# Side-chain swaps in a minibinder for SpoIIID

The target was the sporulation transcriptional regulator SpoIIID.

Target sequence: MHDYIKERTVKIGKHVVETRKTVRTIAKEFGVSKSTVHKDLTERLPEINPELANQVKEVLEYHKAIRHLRGGEATRKKYKIEPKQEEQEESTVKPVG

Starting minibinder: PGLTPEEAVELAERMINGEIPPDDPEVNYILFNLAEYAEEADLSGDKKARARLIDLLRRFVAFAKDNGYVIAPAIMDYIEEEIEDYDQ

This is the structural model for those sequences.
Amino acid sequence: MHDYIKERTVKIGKHVVETRKTVRTIAKEFGVSKSTVHKDLTERLPEINPELANQVKEVLEYHKAIRHLRGGEATRKKYKIEPKQEEQEESTVKPVG
Amino acid sequence: PGLTPEEAVELAERMINGEIPPDDPEVNYILFNLAEYAEEADLSGDKKARARLIDLLRRFVAFAKDNGYVIAPAIMDYIEEEIEDYDQ
């Protein structure tokens, strides 16, 4: 792996952990494609610094989880495509059934 | 479990062509899946798949609006982000 790519990969990895910015934002800031950033973080970084890679992975999974939550909330709230549980799951743990 | 990429594309195409009349929940579910797969293609560097998915997203949004379907704002925001990034 080229030394420049190693340096970029670690720099991007540290930046993600420190700022928790999305791959989209990081790509714009560093002037590289989103796929380059993603490859740096998911394929290259684990070979260079496994501990930092684990921290980055946690941030990436958080962003994915938030996106899925928002999509599911919007769909469920508007169109009621889920099972009928909204009344019992309003905001708390159910009473014993 | 969600749709596969192939299932989402096929359903979207059939809905646009008038073969399957969806309801609002189905339109939004398809849009969300297509946007997610476009993002995954982008992150994987699969430019061909991404271009196809963005094209389909544009056409399906147009289909939805032309036919009076309501697109959830959070889903439309996600779609617009993916399209804006592609156009840049």

All structures and binding effects described here were predicted by computation, and none was measured in an experiment.

## Arg50Phe

Arg50, in the binder's third helix, held its positive charge close to the target's Lys34 and was swapped for phenylalanine. The predicted verdict was an improved binder.

Phe50 made no lasting target contact, so the benefit probably came from removing repulsion. Elsewhere, binder Glu81 took over from Glu39 in a salt bridge to target Arg67, and binder Ala72 lost contact with target Ala74. This variant became the working design.

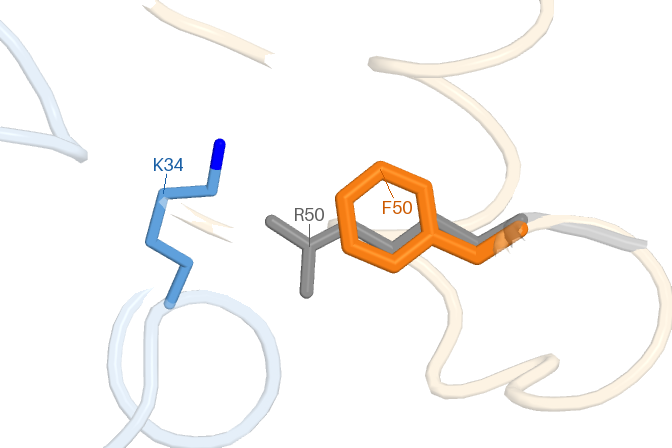
Arg50Phe near target Lys34, with the old side chain in gray, the new one in orange and the target in blue. In every panel, a dashed line is a polar contact in that particular model; the text follows the consensus of the predictions, so the two can differ.

## Pro25Met/Glu84Gln

Two binder residues changed together: Pro25, a loop residue resting against target Tyr79, and Glu84 in helix 4, which formed a salt bridge with target Arg24. With the working design as the baseline, swapping them for methionine and glutamine sharply lowered predicted affinity.

No reliable binding arrangement emerged. A floppier loop or a lost charge pair could have been responsible, and neither swap was kept.

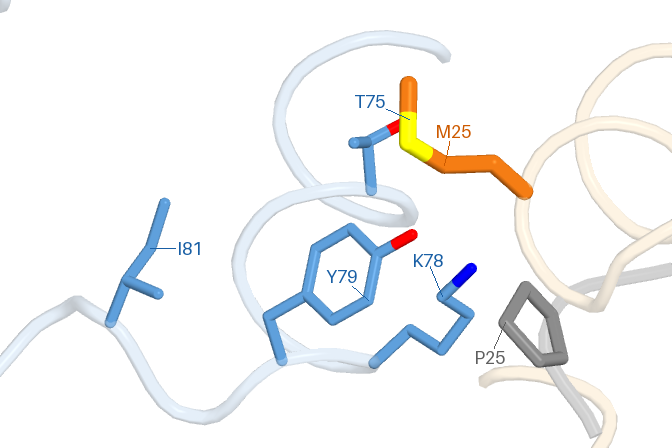
Pro25Met with target Thr75, Lys78, Tyr79 and Ile81.

## Phe32Leu/Gly45Leu

Leucine replaced both Phe32 in binder helix 2, which lay against target Arg67, His68 and Gly71, and the loop residue Gly45, which grazed target Ser35. Compared with the working design, this variant showed a large loss of computed affinity.

The binder could not be placed with confidence. Leucine may have been a poor substitute for a flat ring, or the loop may have needed glycine's flexibility.

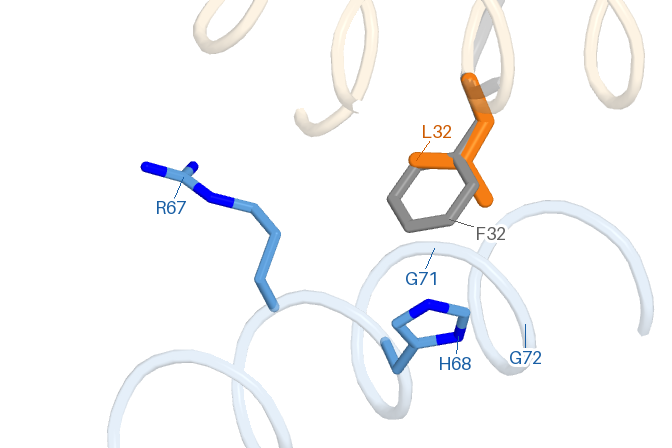
Phe32Leu overlaid on the earlier design's pose, with target Arg67, His68, Gly71 and Gly72.

## Glu81Arg

Glu81 in binder helix 4 touched target Arg24 and formed a salt bridge with target Arg67. Swapping it for arginine reversed its charge. Put simply, the binder was predicted to stick far less tightly.

There was no dependable complex to inspect. In this design, trading a salt bridge for a positive charge near two target arginines was plausibly too costly, and Glu81 stayed.

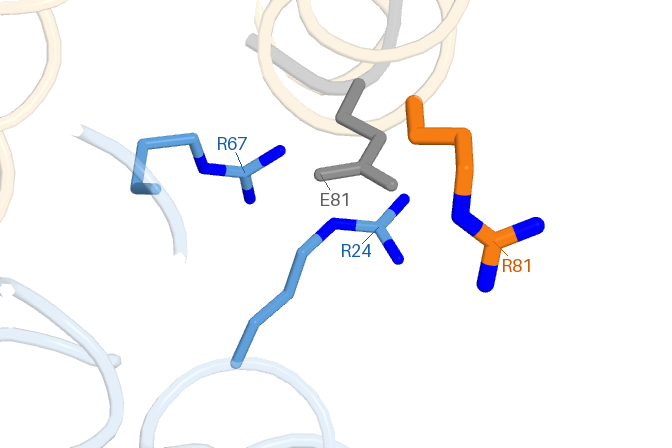
Glu81Arg overlaid on the earlier design's pose, with target Arg24 and Arg67.

## Val70Leu/Glu81Ile

The binder's loop residue Val70, which had a backbone hydrogen bond to target Tyr79, became leucine. Glu81, the partner of target Arg24 and Arg67, became isoleucine. The complex was predicted to be much looser than with the working design.

Its geometry was uncertain. Isoleucine could not have preserved the salt bridge, but the loop swap may also have contributed, and both were dropped.

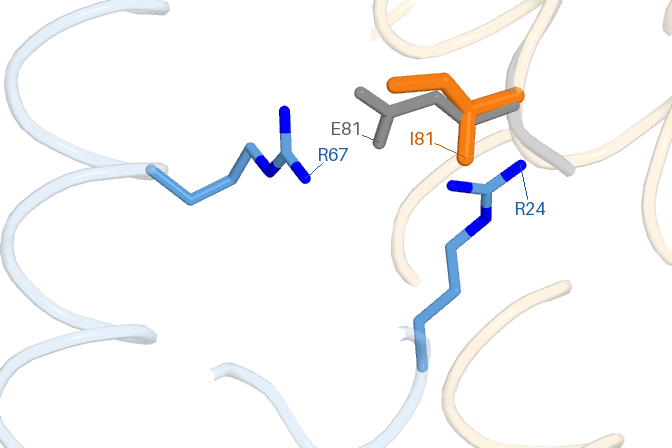
Glu81Ile overlaid on the earlier design's pose, with target Arg24 and Arg67.

## Phe32Gln/Leu43Ser

Two hydrophobic residues in binder helix 2 turned polar. Phe32 had covered target Arg67, His68 and Gly71, while Leu43 had leaned on target Lys34 and His38. With glutamine and serine in their places, affinity was expected to fall steeply.

No convincing bound position was found. Both swaps removed nonpolar surface that probably helped seat the helix, though their effects could not be separated.

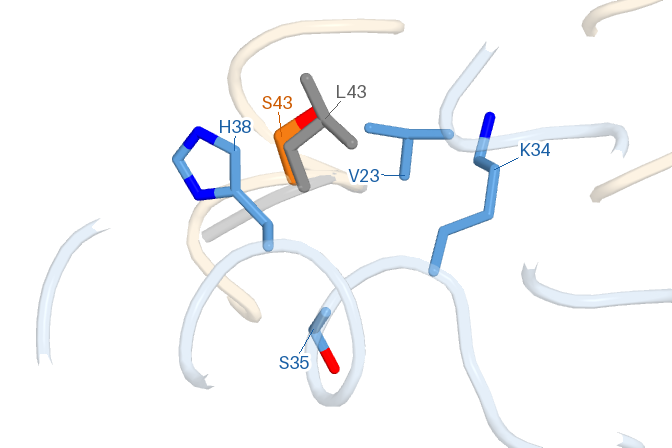
Leu43Ser overlaid on the earlier design's pose, with target Val23, Lys34, Ser35 and His38.

## Leu43His

Here the only swap was histidine for binder Leu43, the helix 2 residue against target Lys34 and His38. The computed verdict was a badly impaired binder.

His43 still touched both residues and also reached target Val23, so the contacts did not explain the loss. Partly burying a polar ring may have cost more than burying leucine, which was retained.

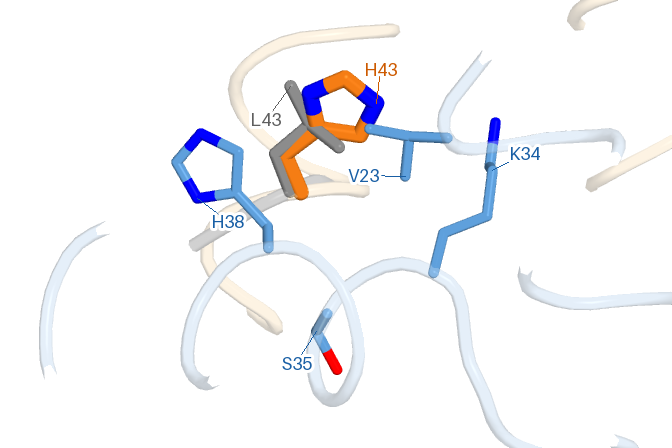
Leu43His with target Val23, Lys34, Ser35 and His38.

## Pro25Ala

Binder Pro25, in its loop beside target Tyr79, was swapped for alanine. Relative to the working design, this greatly reduced modelled affinity.

The prediction did not settle on a trustworthy complex. Proline restricts the backbone and offers a ring that stacks well against tyrosine. Losing either feature could account for this result, and perhaps for the earlier one involving methionine.

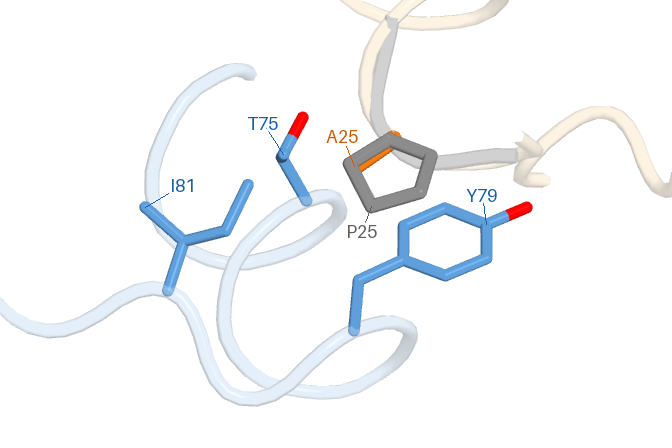
Pro25Ala overlaid on the earlier design's pose, with target Thr75, Tyr79 and Ile81.

## Asp85Glu

Asp85 in binder helix 4 nestled against target Arg24 and Lys34, forming salt bridges with both. Glutamate kept the charge and added one methylene group. In comparison to the working design, the variant showed a large drop in predicted affinity.

Its contacts could not be assigned reliably. Charge alone was apparently not enough, and the shorter aspartate may have placed its carboxylate better between the two partners.

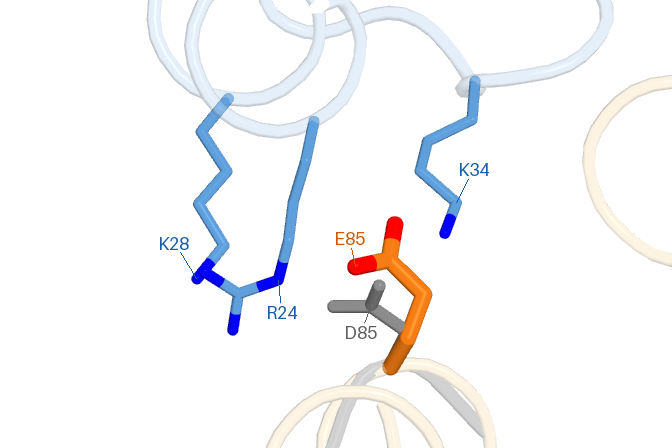
Asp85Glu overlaid on the earlier design's pose, with target Arg24, Lys28 and Lys34.

## Phe32Trp

Binder Phe32, the helix 2 ring over target Arg67, His68 and Gly71, was enlarged to tryptophan. In plain terms, the binder was expected to stick less tightly.

Trp32 kept the contacts with Arg67 and Gly71 but lost His68, while binder Glu39 regained its salt bridge to target Arg67. The bigger ring probably fitted this surface less well. The working design still carried only Arg50Phe.

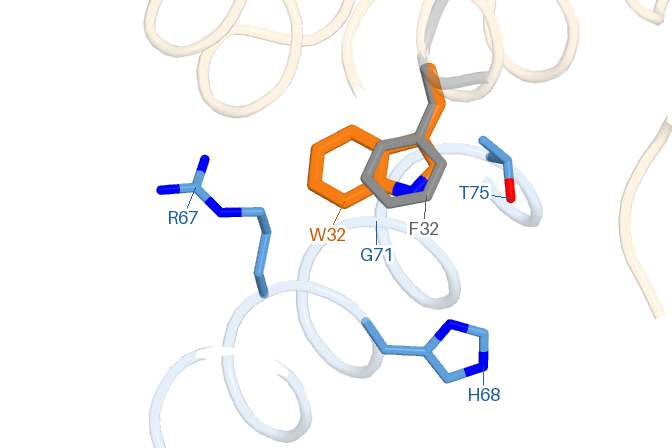
Phe32Trp with target Arg67, His68, Gly71 and Thr75, the old binder overlaid on the new pose.

## Asp42Gln/Ala74Ile

Asp42 in binder helix 2, salt-bridged to target Lys34, became glutamine. Binder Ala74 in helix 4, which had no consistent target contact, became isoleucine. The resulting complex was predicted to be tighter than with the working design.

Gln42 lay against Lys34 and hydrogen-bonded to it, and Ile74 reached target Arg70. The binder also shifted: its Phe32 traded target Arg67 for Thr75, and its Glu39 gained salt bridges to target Lys34 and Arg67. The added packing may have helped, although this comparison could not divide the credit. Both swaps were carried forward.

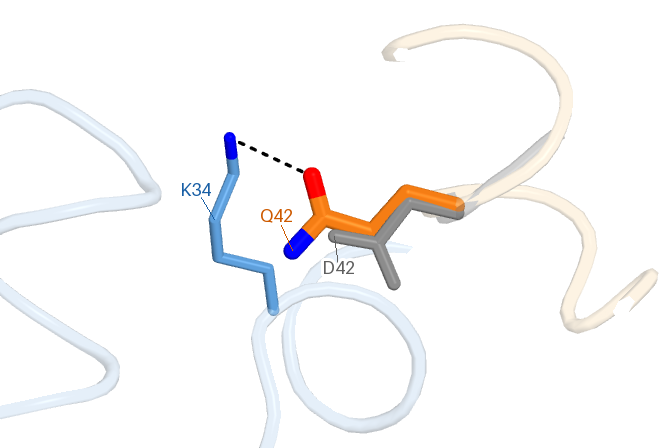
Asp42Gln with target Lys34, the old binder overlaid on the new pose.

## Tyr29Phe

Tyr29 in binder helix 2 rested on target Thr75, and swapping it for phenylalanine removed its hydroxyl. With this change, affinity was expected to stay about the same.

Phe29 made the same contact, suggesting that the ring was sufficient. The working design kept tyrosine.

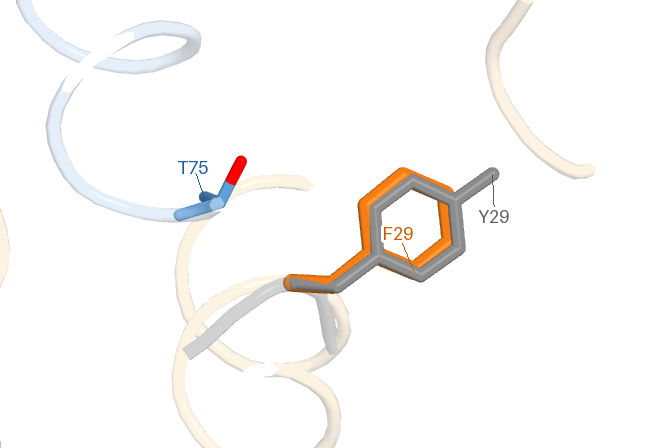
Tyr29Phe with target Thr75.

## Leu31Ala/Tyr78Met

Leu31 in binder helix 2, which had no regular partner on the target, became alanine. Tyr78 in helix 4, which pressed against target Arg67 and hydrogen-bonded to its backbone, became methionine. The modelled verdict was a severely impaired binder.

No clear binding mode emerged. Methionine lacked tyrosine's hydrogen-bonding hydroxyl, while trimming Leu31 might have weakened the binder's own fold. Neither swap was adopted.

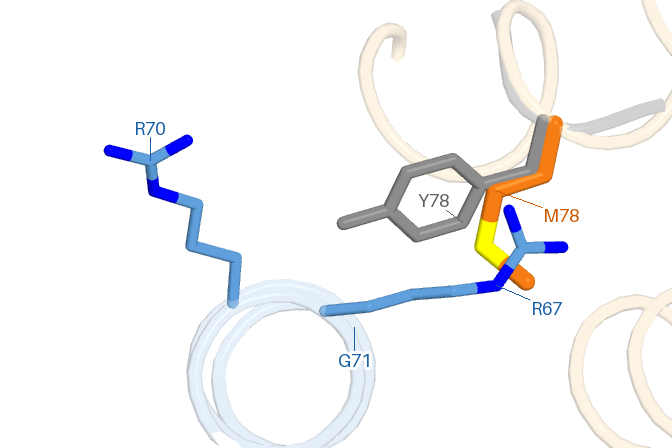
Tyr78Met overlaid on the earlier design's pose, with target Arg67, Arg70 and Gly71.

## Leu43His alongside Gln42 and Ile74

Binder Leu43 still sat against target Lys34 and His38 when histidine replaced it again, now next to Gln42. Taking the working design as the baseline, the swap cut predicted affinity drastically.

This time the binder's placement was uncertain as well. A loss in both backgrounds suggested that this patch preferred a nonpolar side chain.

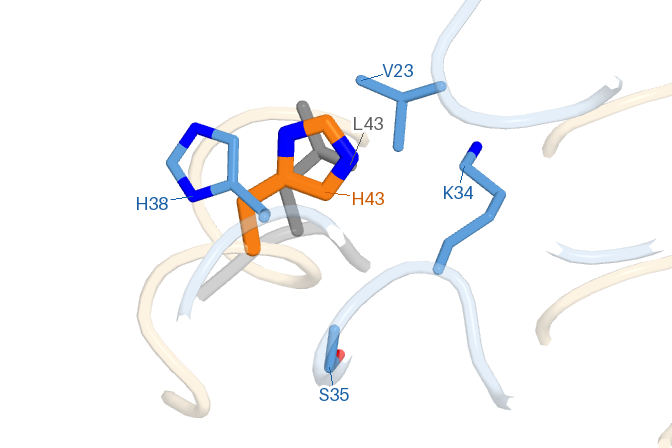
Leu43His with target Val23, Lys34, Ser35 and His38.

## Gln42Asp/Glu81Arg

Binder Gln42, which touched and hydrogen-bonded to target Lys34, returned to aspartate. Binder Glu81, still against target Arg24 and salt-bridged to Arg67, became arginine. Compared with the working design, the variant showed a gain in computed affinity, and both swaps were kept.

Asp42 restored the salt bridge to Lys34, and Arg81 lay against Arg24 despite their like charges. Binder Glu82 picked up a salt bridge to target Arg67 as Glu39 lost its own, and binder Asp85 gained packing against Arg24.

This sequence differed from the earlier Glu81Arg variant only by Ala74Ile, so isoleucine made the difference between those two predictions. It may have favored an arrangement in which Glu82 could serve Arg67. Whether Arg81 itself helped remained unclear.

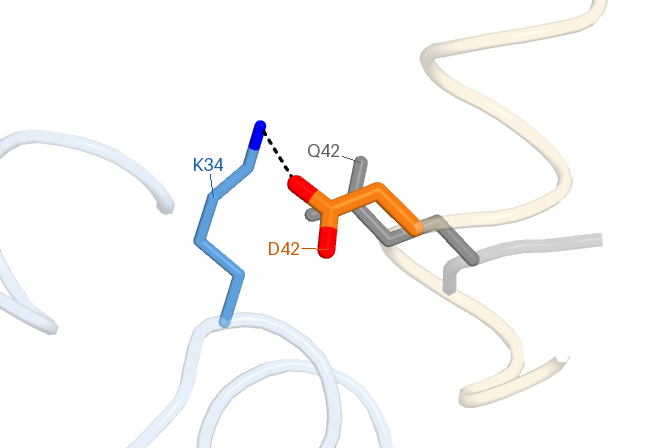
Gln42Asp with target Lys34.

## Ser44Tyr/Arg81Glu

Ser44 in binder helix 2, which only brushed target Ser35, became tyrosine. Binder Arg81, beside target Arg24, reverted to glutamate. Simply put, the binder was predicted to hold on far less tightly.

Tyr44 met target His38, and Glu81 touched Arg24 and made a backbone hydrogen bond to it. However, binder Tyr78 lost its hydrogen bond to target Arg67, Glu82 lost its salt bridge there, and Asp85 stopped packing against Arg24. The bulky tyrosine may have disturbed how the binder sat, but neither swap was tested alone here. Both were discarded.

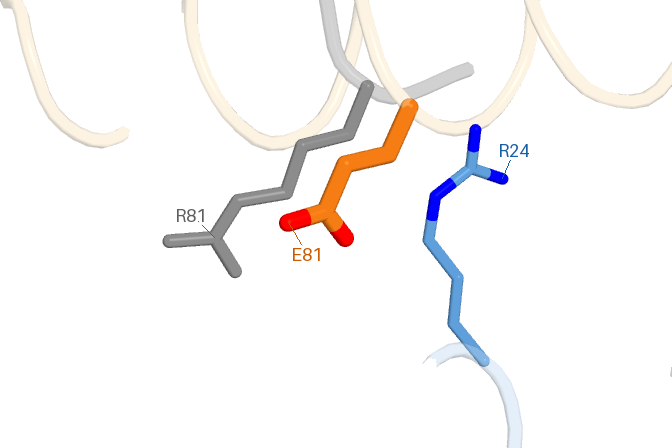
Arg81Glu with target Arg24.

## The best design: Arg50Phe/Ala74Ile/Glu81Arg

The best design carried three net swaps, since position 42 had returned to aspartate. It was predicted to bind far better than the starting minibinder, with a confidently modelled interface.

Final sequence: PGLTPEEAVELAERMINGEIPPDDPEVNYILFNLAEYAEEADLSGDKKAFARLIDLLRRFVAFAKDNGYVIAPIIMDYIEREIEDYDQ

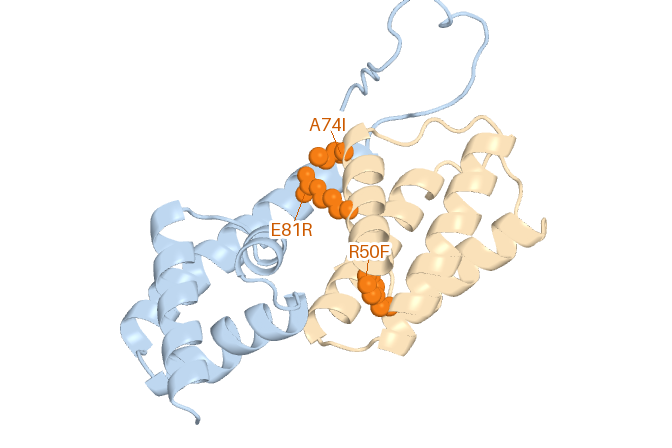
The whole final complex, with the target in pale blue, the binder in pale orange and side chains that differ from the start as orange spheres.

## What SpoIIID wanted from a binder

The predictions favored well-placed acidic side chains against this basic surface. In the final complex, binder Glu39, Asp42 and Asp85 paired with target Lys34, Glu84 and Asp85 with target Arg24, Glu84 with target Lys28, and Glu36 and Glu82 with target Arg67. Length mattered at binder position 85, where aspartate was preferred, while arginine at 81 was tolerated only alongside Ile74.

They also favored closely fitted nonpolar groups: phenylalanine at binder position 32 over target His68, Gly71 and Thr75, leucine at 43 against target Val23, Lys34 and His38, and isoleucine at 74 against target Arg70. Either tyrosine or phenylalanine served at 29. Proline at 25 was worth keeping, as probably was tyrosine at 78, though it was changed only as part of a pair.

The binder features to avoid, according to the predictions, were arginine at 50 near target Lys34, a polar residue at 43, an oversized ring at 32, a longer acid at 85, and swaps that left target Arg67 without an acidic partner.